The target is a transcription factor zinc-finger domain-containing protein from an unclassified Massilia. Its site is mostly loops, mixing charged side chains, exposed backbone and small nonpolar patches.

The target sequence: MEAYWYKVCPRCDGQGRLVICKRSDNGALFFHCDECEAAWNTAPEIGDPGKVFMGLDIPATRAGMDDIARHGWTQYAKKPYHK

The starting antibody Fv: VH: QVQLQQSDAELVKPGASVKISCKASGYTYKKYFMHWVKQKPEQGLEWIGYIFFYNGGTKYNEKFKGKATLTADKSSSTAYMQLNSLTSEDSAVYFCKMSGYDYWGQGTTLTVSS VL: DIVMTQSQKFMSTSLGNRVSVTCKASQNIDNYLAWFQQKPGQSPKTLIYSASYRASGVPDRFTGSGSGTDFTLTINNVQSEDLAEYFCQQFDDKETTFGGGTKLEIK

Folding the sequences together gives this model.
Amino acid sequence: MEAYWYKVCPRCDGQGRLVICKRSDNGALFFHCDECEAAWNTAPEIGDPGKVFMGLDIPATRAGMDDIARHGWTQYAKKPYHK
Amino acid sequence: QVQLQQSDAELVKPGASVKISCKASGYTYKKYFMHWVKQKPEQGLEWIGYIFFYNGGTKYNEKFKGKATLTADKSSSTAYMQLNSLTSEDSAVYFCKMSGYDYWGQGTTLTVSS
Amino acid sequence: DIVMTQSQKFMSTSLGNRVSVTCKASQNIDNYLAWFQQKPGQSPKTLIYSASYRASGVPDRFTGSGSGTDFTLTINNVQSEDLAEYFCQQFDDKETTFGGGTKLEIK
């Protein structure tokens, strides 16, 4: 599965990677930490403790490049995710 | 709300070992890192390492490998740090800190004296 | 290791003044920096997350700025309760590191 990540997770003190994910219910993209499960809906909100949510209960998959491009998020697909 | 309660101060002899505890209360989520930090008087803070509470995975500052051992007990929500082969250089206040939150333990003072 | 340098070990000021505590990283750490306050005999308290976001309950007179390698904690309208030591911490690497600290004294 080709997936992408953007930045290290600020909530877990740099331990996790923020993977670009897609909600199964509406197709919206969000950033999700692969270690602590912290999530943000938009890149400008990353690191804002008032905008974080835990993605544990959201049915979601990793977003591929087709979904990323469709949403205009190619600028955030900085690094291939191989985990 | 969320509290990190550390074990009481310790006075020990050189060469001994000590086990310091850090109990998390008011927090049920398990996917967090517990960090341990050393502070000597008139000196800065040194990061010792962390334990990922969910799976017990650890990482150590190279300076503390062999000195410190980090463990966790999920059932009691308690993290532990064991310090071995104590010398006067190990006399310090030791803090636990939960990742991503403003939660520090109150500190545990360790005094190593002959 | 990423070295965090606070070149000012001591600072002294008067009530109501504006002070700036600086922190320099040995490499680019984006905005992965926290500031914390430690009053005598107490555990540290986080003031600023991610270089510029105030933690819950922190007064507006504390502001964080900077990115990359150069970071500043600014305290406006210094109050008597601001007597403390201030540390920066980087978390862009799995082995987090701290600055050496800056002690703020109030005349």
């Amino acid at each position: 599965m080709e997936a992408y990540w953007y930045k290290v997770c600020p909530r877990c003190d740099g331990q996790g990677r923020l993977v670009i994910c897609k909600r199964s219910d509406n197709g919206a993209l969000f950033f999700h930490c692969d270690e602590c499960e912290a999530a943000w809906n938009t890149a400008p909100e990353i690191g804002d403790p008032g905008k974080v949510f835990m993605g544990l209960d959201i049915p979601a998959t990793r977003a591929g490049m087709d979904d990323i491009a469709r949403h205009g998020w190619t600028q955030y697909a900085k690094k291939p995710y191989h985990k | 709300q969320v509290q990190l309660q550390q074990s009481d101060a310790e006075l020990v002899k050189p060469g001994a070992s000590v086990k310091i505890s850090c109990k998390a209360s008011g927090y049920t989520y398990k996917k967090y890192f517990m960090h341990w930090v050393k502070q000597k008087p008139e000196q800065g803070l040194e990061w010792i390492g962390y334990i990922f509470f969910y799976n017990g995975g650890t990482k150590y500052n190279e300076k503390f490998k062999g000195k410190a051992t980090l463990t966790a007990d999920k059932s009691s929500s308690t993290a532990y740090m064991q310090l071995n082969s104590l010398t006067s250089e190990d006399s310090a206040v030791y803090f636990c800190k939960m990742s991503g939150y403003d939660y520090w333990g109150q500190g545990t003072t360790l005094t190593v004296s002959s | 290791d990423i070295v965090m340098t606070q070149s000012q070990k001591f600072m002294s000021t008067s009530l109501g003044n504006r002070v700036s505590v600086t922190c320099k990283a040995s490499q680019n750490i984006d905005n992965y920096l926290a500031w914390f306050q430690q009053k005598p005999g107490q555990s540290p308290k986080t003031l600023i997350y991610s270089a510029s976001y105030r933690a819950s309950g922190v007064p507006d007179r504390f502001t964080g700025s900077g990115s990359g390698t150069d970071f500043t904690l600014t305290i406006n309208n210094v109050q008597s309760e601001d007597l403390a030591e201030y540390f920066c911490q980087q978390f862009d690497d799995k082995e987090t590191t701290f600055g050496g600290g800056t002690k703020l004294e109030i005349k």

Every structure and outcome here comes from computation, not experiment. Numbering is sequential along each chain; binder residues are marked VH or VL, and unmarked residues are the target's. The starting design is our first running best.

Is binding enhanced by VH F33T + VH S99A + VH Y101L + VL Y53S? No, it is predicted to be greatly diminished. Three rings disappear: VH F33 against C12, Q15 and E35, VH Y101 against R11, and VL Y53 along G47 to P49. Lost packing is a plausible cause, but the mutant cannot be placed reliably.

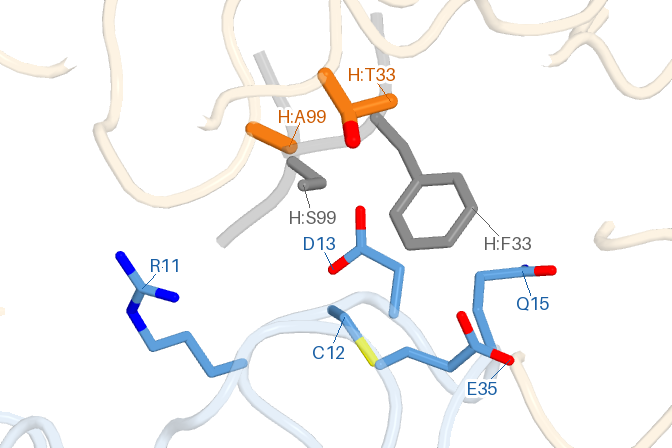
VH F33T and VH S99A, laid onto the earlier pose near C12, Q15 and E35, with old side chains gray, new ones orange and target residues blue. Each close-up shows one of several predicted models, with close polar atoms joined by dashes; the description keeps to bonds found in a majority of the models.

Suppose VH Y29K were present. Would the binder be poorer? Yes, it is expected to be. This CDR-H1 tyrosine hydrogen-bonds to the C36 backbone and rests against M54 and L56. Lysine's placement is uncertain, but its charge probably suits that nonpolar patch badly.

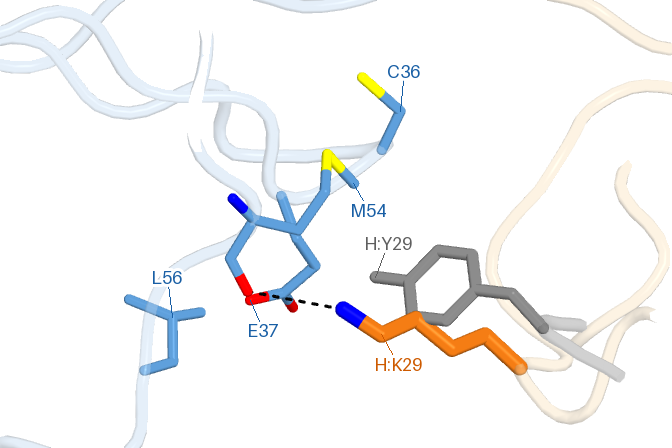
VH Y29K near C36, M54 and L56.

True or false: VH K31Y + VH Y50H + VH Y101P + VL F91M binds less tightly than the running best. True, far less tightly, by prediction. The original residues supply a salt bridge to E37, a hydrogen bond to Q15, and packing against P10, R11 and D13. Without a dependable structure or separate swaps, we cannot divide the blame.

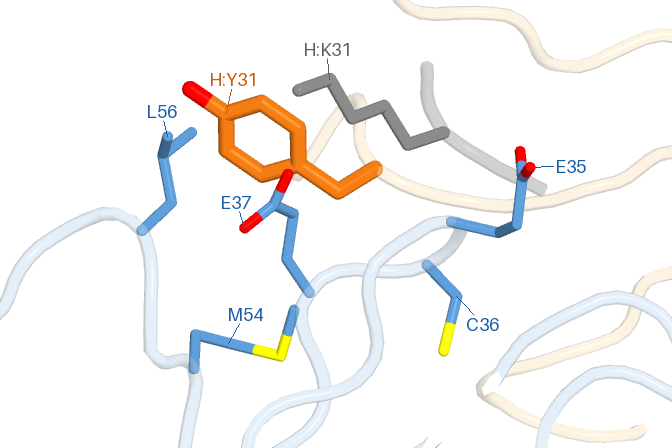
VH K31Y near E35, C36 and E37.

What does VL Y32D + VL S50N + VL F91Y + VL T96L do to binding? It greatly strengthens predicted binding, and this mutant becomes the running best. VL D32 trades a hydrogen bond to the V8 backbone for a salt bridge with K7. VL N50 reaches further than serine, hydrogen-bonding to K7 and the I46 backbone. In CDR-L3, VL Y91 covers V8, P10, D13 and G14, while VL L96 adds packing against D13. Giving the positive K7 polar partners probably helps, although no swap can be credited alone.

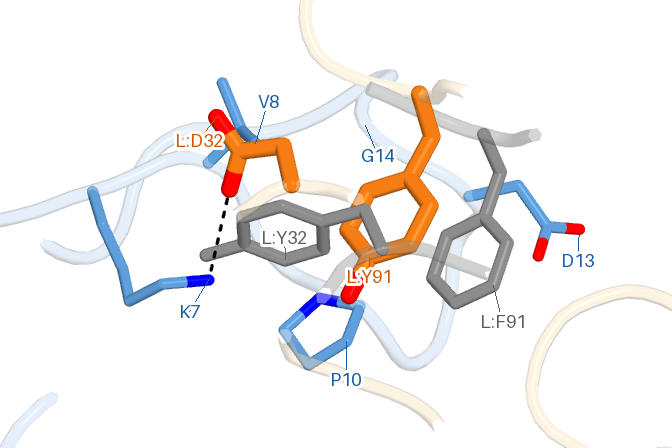
VL F91Y and VL Y32D near K7, V8, P10 and D13.

Claim: VH G100A + VL N50Y + VL Y53F + VL L96K makes a better binder. Agree or disagree? Disagree; modelled binding is much worse. VH A100 loses glycine's backbone hydrogen bond to R11. Bulky VL Y50 lies against K7, which loses both its hydrogen bond there and its salt bridge with VL D32. A new bond from VL K96 to the D13 backbone apparently cannot compensate.

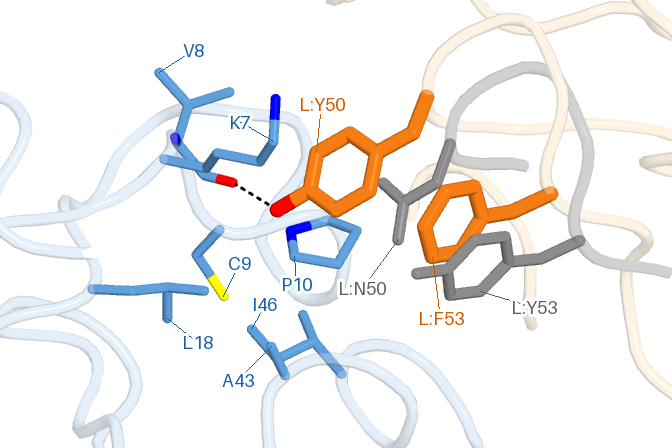
VL N50Y and VL Y53F near K7, P10 and I46.

Gain, loss or no change from VH Y29W + VL Y53K? A predicted gain, and both swaps carry forward. Tryptophan keeps the C36 bond and M54 packing, and its larger ring also reaches R11. VL K53 only grazes P44, where tyrosine had packed.

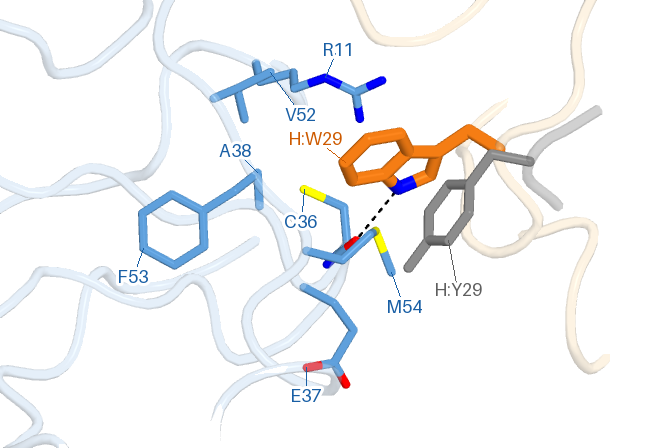
VH Y29W near R11, C36 and M54.

Is binding enhanced by the reversal VH W29Y? No, it is computed to be essentially unaltered, and tryptophan stays. Tyrosine gives up R11 but holds C36 and M54. Either ring seems adequate, which suggests that VL Y53K contributed to the previous gain, although its contacts do not show how.

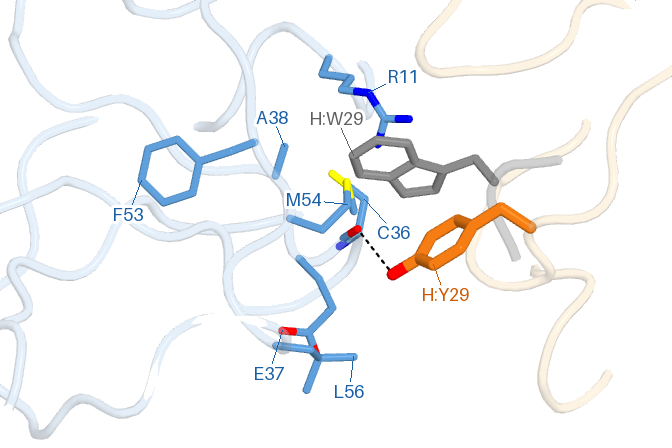
VH W29Y near R11, C36 and M54.

Suppose VL D92N + VL L96I were present. Would the binder be poorer? No, it is predicted to be about as good, and the running best stands. VL position 92 only brushes V8 either way, and isoleucine meets D13 as leucine does. VH H35 loses its D13 contacts without evident cost.

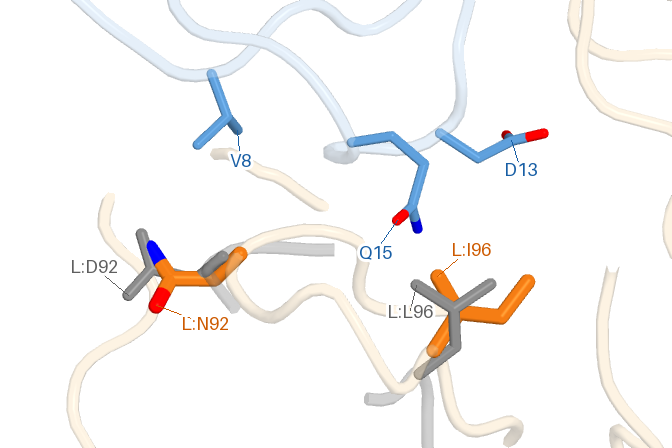
VL L96I and VL D92N near V8, D13 and Q15.

True or false: VH H35V + VH Y101T loosens binding. True, and the predicted loss is large. Valine cannot reproduce histidine's hydrogen bond to D13. In CDR-H3, threonine loses tyrosine's packing against P10 and G47 and its bond to the G47 backbone. Both replacements seem too short for the job.

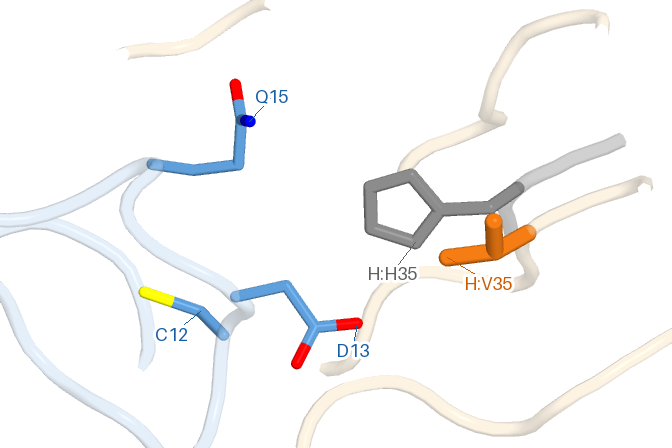
VH H35V near C12, D13 and Q15.

What does VH W29M + VH K97N do? It sharply weakens computed binding. Methionine still lies against R11 and M54 but drops the C36 bond, while neutral asparagine forfeits the salt bridge to D13. Removing that acid's positive partner may be costly, but this mutant does not isolate it.

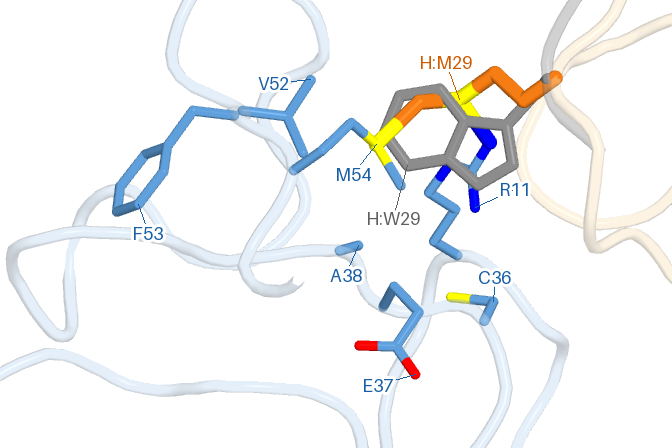
VH W29M near R11, C36 and M54.

Claim: VL N31L improves on the running best. Agree or disagree? Disagree; it is predicted to bind far worse. Both side chains only skim K7, so the contacts do not explain the drop. Perhaps this CDR-L1 position needs a polar residue to support the loop's shape.

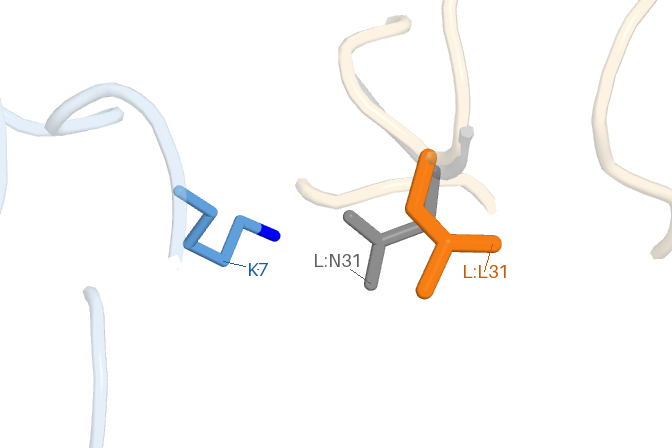
VL N31L beside K7.

Gain, loss or no change from VH Y27N + VL Y91T? A large modelled loss. VH N27 lacks tyrosine's hydrogen bond to R11, and VL T91 keeps D13 but lets go of V8, P10 and G14. The reach of a ring probably matters at one or both positions.

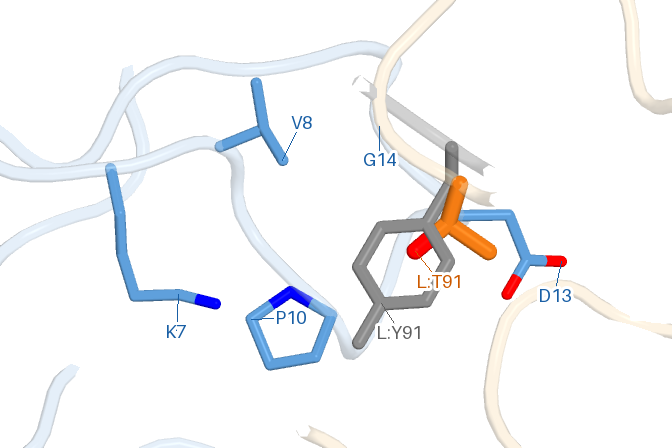
VL Y91T near V8, P10, D13 and G14.

Is binding enhanced by VH W29F + VH K31R + VH Y101G + VL N50S? No, predicted binding is diminished. Arginine preserves the E37 salt bridge and adds a bond to the E35 backbone. However, phenylalanine cannot hydrogen-bond to C36, glycine abandons P10 and G47, and serine loses the bonds to K7 and I46. Those losses seem to outweigh the additions.

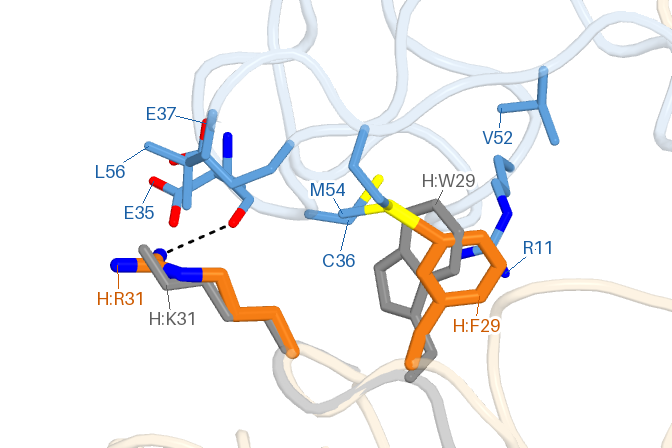
VH K31R and VH W29F near E35, C36, E37 and M54.

Suppose VL A55L were present. Would the binder be poorer? No, it is expected to be better, and it becomes the running best. Alanine in this CDR-L2 position makes no lasting contact, whereas leucine reaches P49, and VH Y101 now meets that proline too. Covering its nonpolar ring plausibly explains the gain, even though VH Y50 loses its hydrogen bond to Q15.

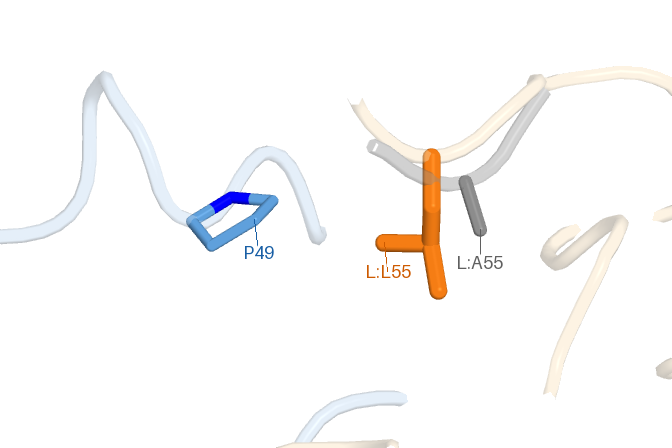
VL A55L beside P49.

True or false: VH F33G + VH Y50Q + VH K97Y + VL L96Q binds less tightly. True, by a wide predicted margin. The swaps remove two rings beside Q15, along with the salt bridge and leucine packing at D13. That probably undermines the grip on this loop, though the new arrangement is too uncertain to read.

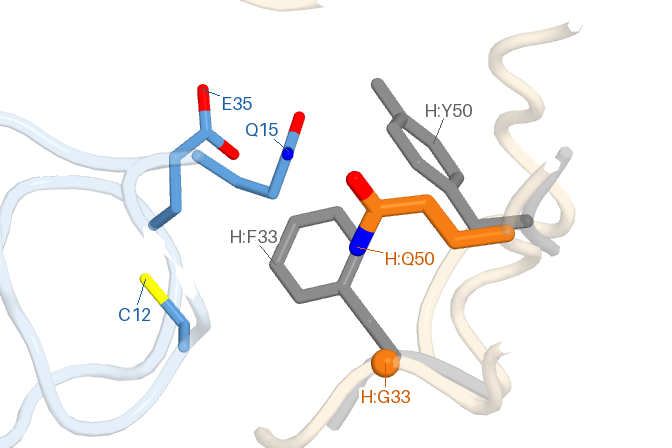
VH F33G and VH Y50Q, laid onto the earlier pose near C12, Q15 and E35.

What does VL Y49L + VL N50A + VL K94Q + VL L96K do? It greatly weakens modelled binding. The framework residue VL Y49 had covered G47 and bonded to the D48 backbone. Those contacts vanish, as do the VL hydrogen bonds to K7, I46 and Q15. VL K96 again bonds to the D13 backbone, apparently too little in return.

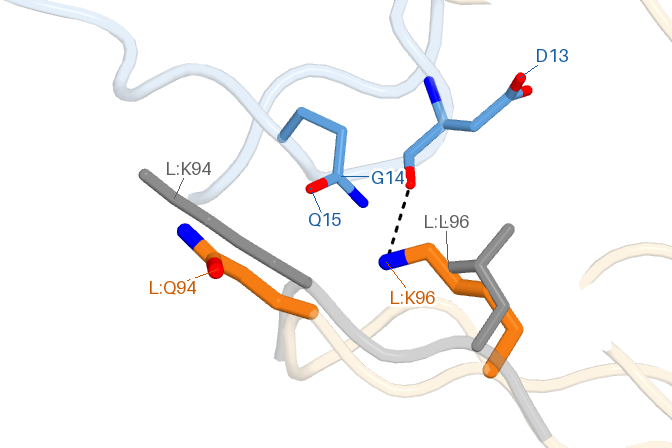
VL L96K and VL K94Q near D13, G14 and Q15.

Claim: VL L96A makes a better binder. Agree or disagree? Disagree; it is computed to bind worse. Alanine falls short of D13, and elsewhere VH W29 loses R11, A38 and V52. Since isoleucine was tolerated here, nonpolar bulk seems useful.

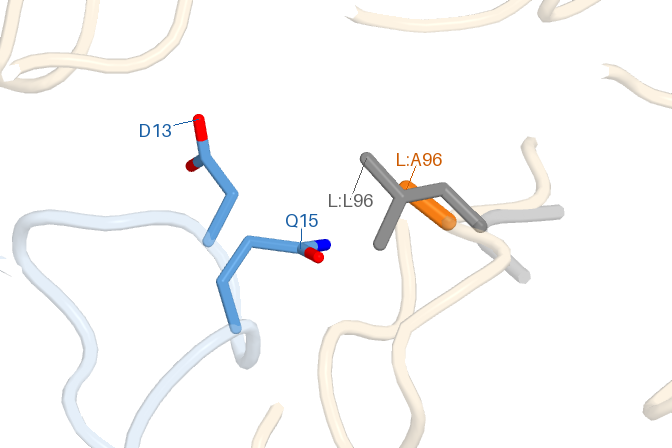
VL L96A near D13 and Q15.

Gain, loss or no change from VH W29Y + VH S99D? No notable predicted change, so neither swap is kept. Tyrosine retains M54 while giving up R11, A38 and V52. Aspartate packs against C12 but brings a negative charge near D13, and these effects may offset each other.

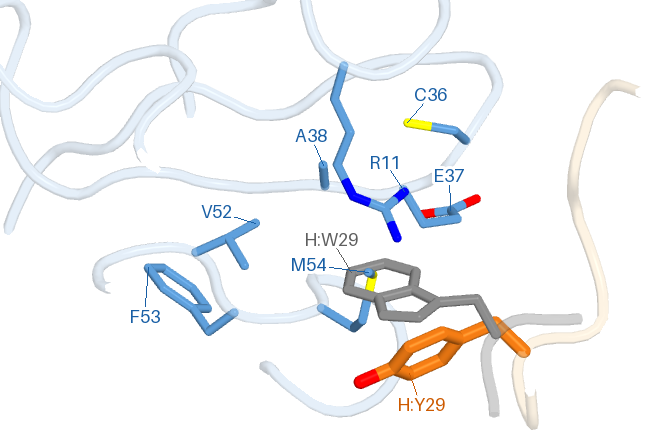
VH W29Y near R11, A38, V52 and M54.

The overall best carries VH Y29W + VL Y32D + VL S50N + VL Y53K + VL A55L + VL F91Y + VL T96L, and is predicted to bind far better than the start.

Its sequence: VH: QVQLQQSDAELVKPGASVKISCKASGYTWKKYFMHWVKQKPEQGLEWIGYIFFYNGGTKYNEKFKGKATLTADKSSSTAYMQLNSLTSEDSAVYFCKMSGYDYWGQGTTLTVSS VL: DIVMTQSQKFMSTSLGNRVSVTCKASQNIDNDLAWFQQKPGQSPKTLIYNASKRLSGVPDRFTGSGSGTDFTLTINNVQSEDLAEYFCQQYDDKELTFGGGTKLEIK

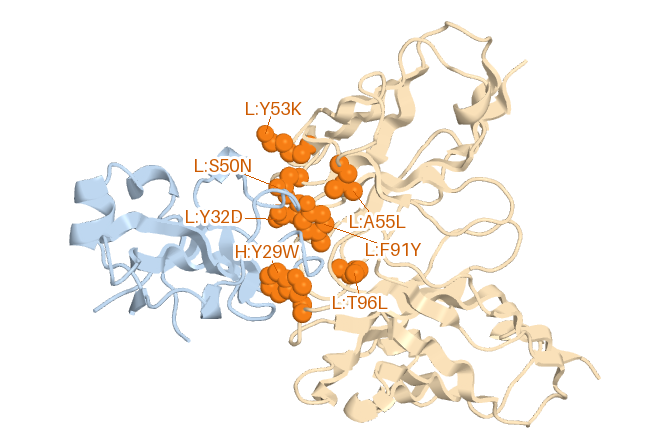
The final complex, with the target pale blue, the binder pale orange and side chains that differ from the start as orange spheres.

So what does this target want? The predictions favor complementary charges: VL D32 for K7, VH K97 for D13 and VH K31 for E37. They favor hydrogen bonds from VL N50 to K7 and I46, and from VH Y27 and the VH G100 backbone to R11. Rings are preferred at VH 33 and VL 91 along the stretch from V8 to Q15, and at VH 101 and VL 49 over G47, although much of this evidence comes from combined swaps.

Single swaps speak more directly, favoring tryptophan or tyrosine at VH 29 against M54, leucine at VL 55 against P49, and leucine-sized bulk at VL 96 against D13. The predictions discourage shrinking the contact rings, removing the partners of K7 and D13, and placing lysine at VH 29 or leucine at VL 31, however peripheral that last position looks.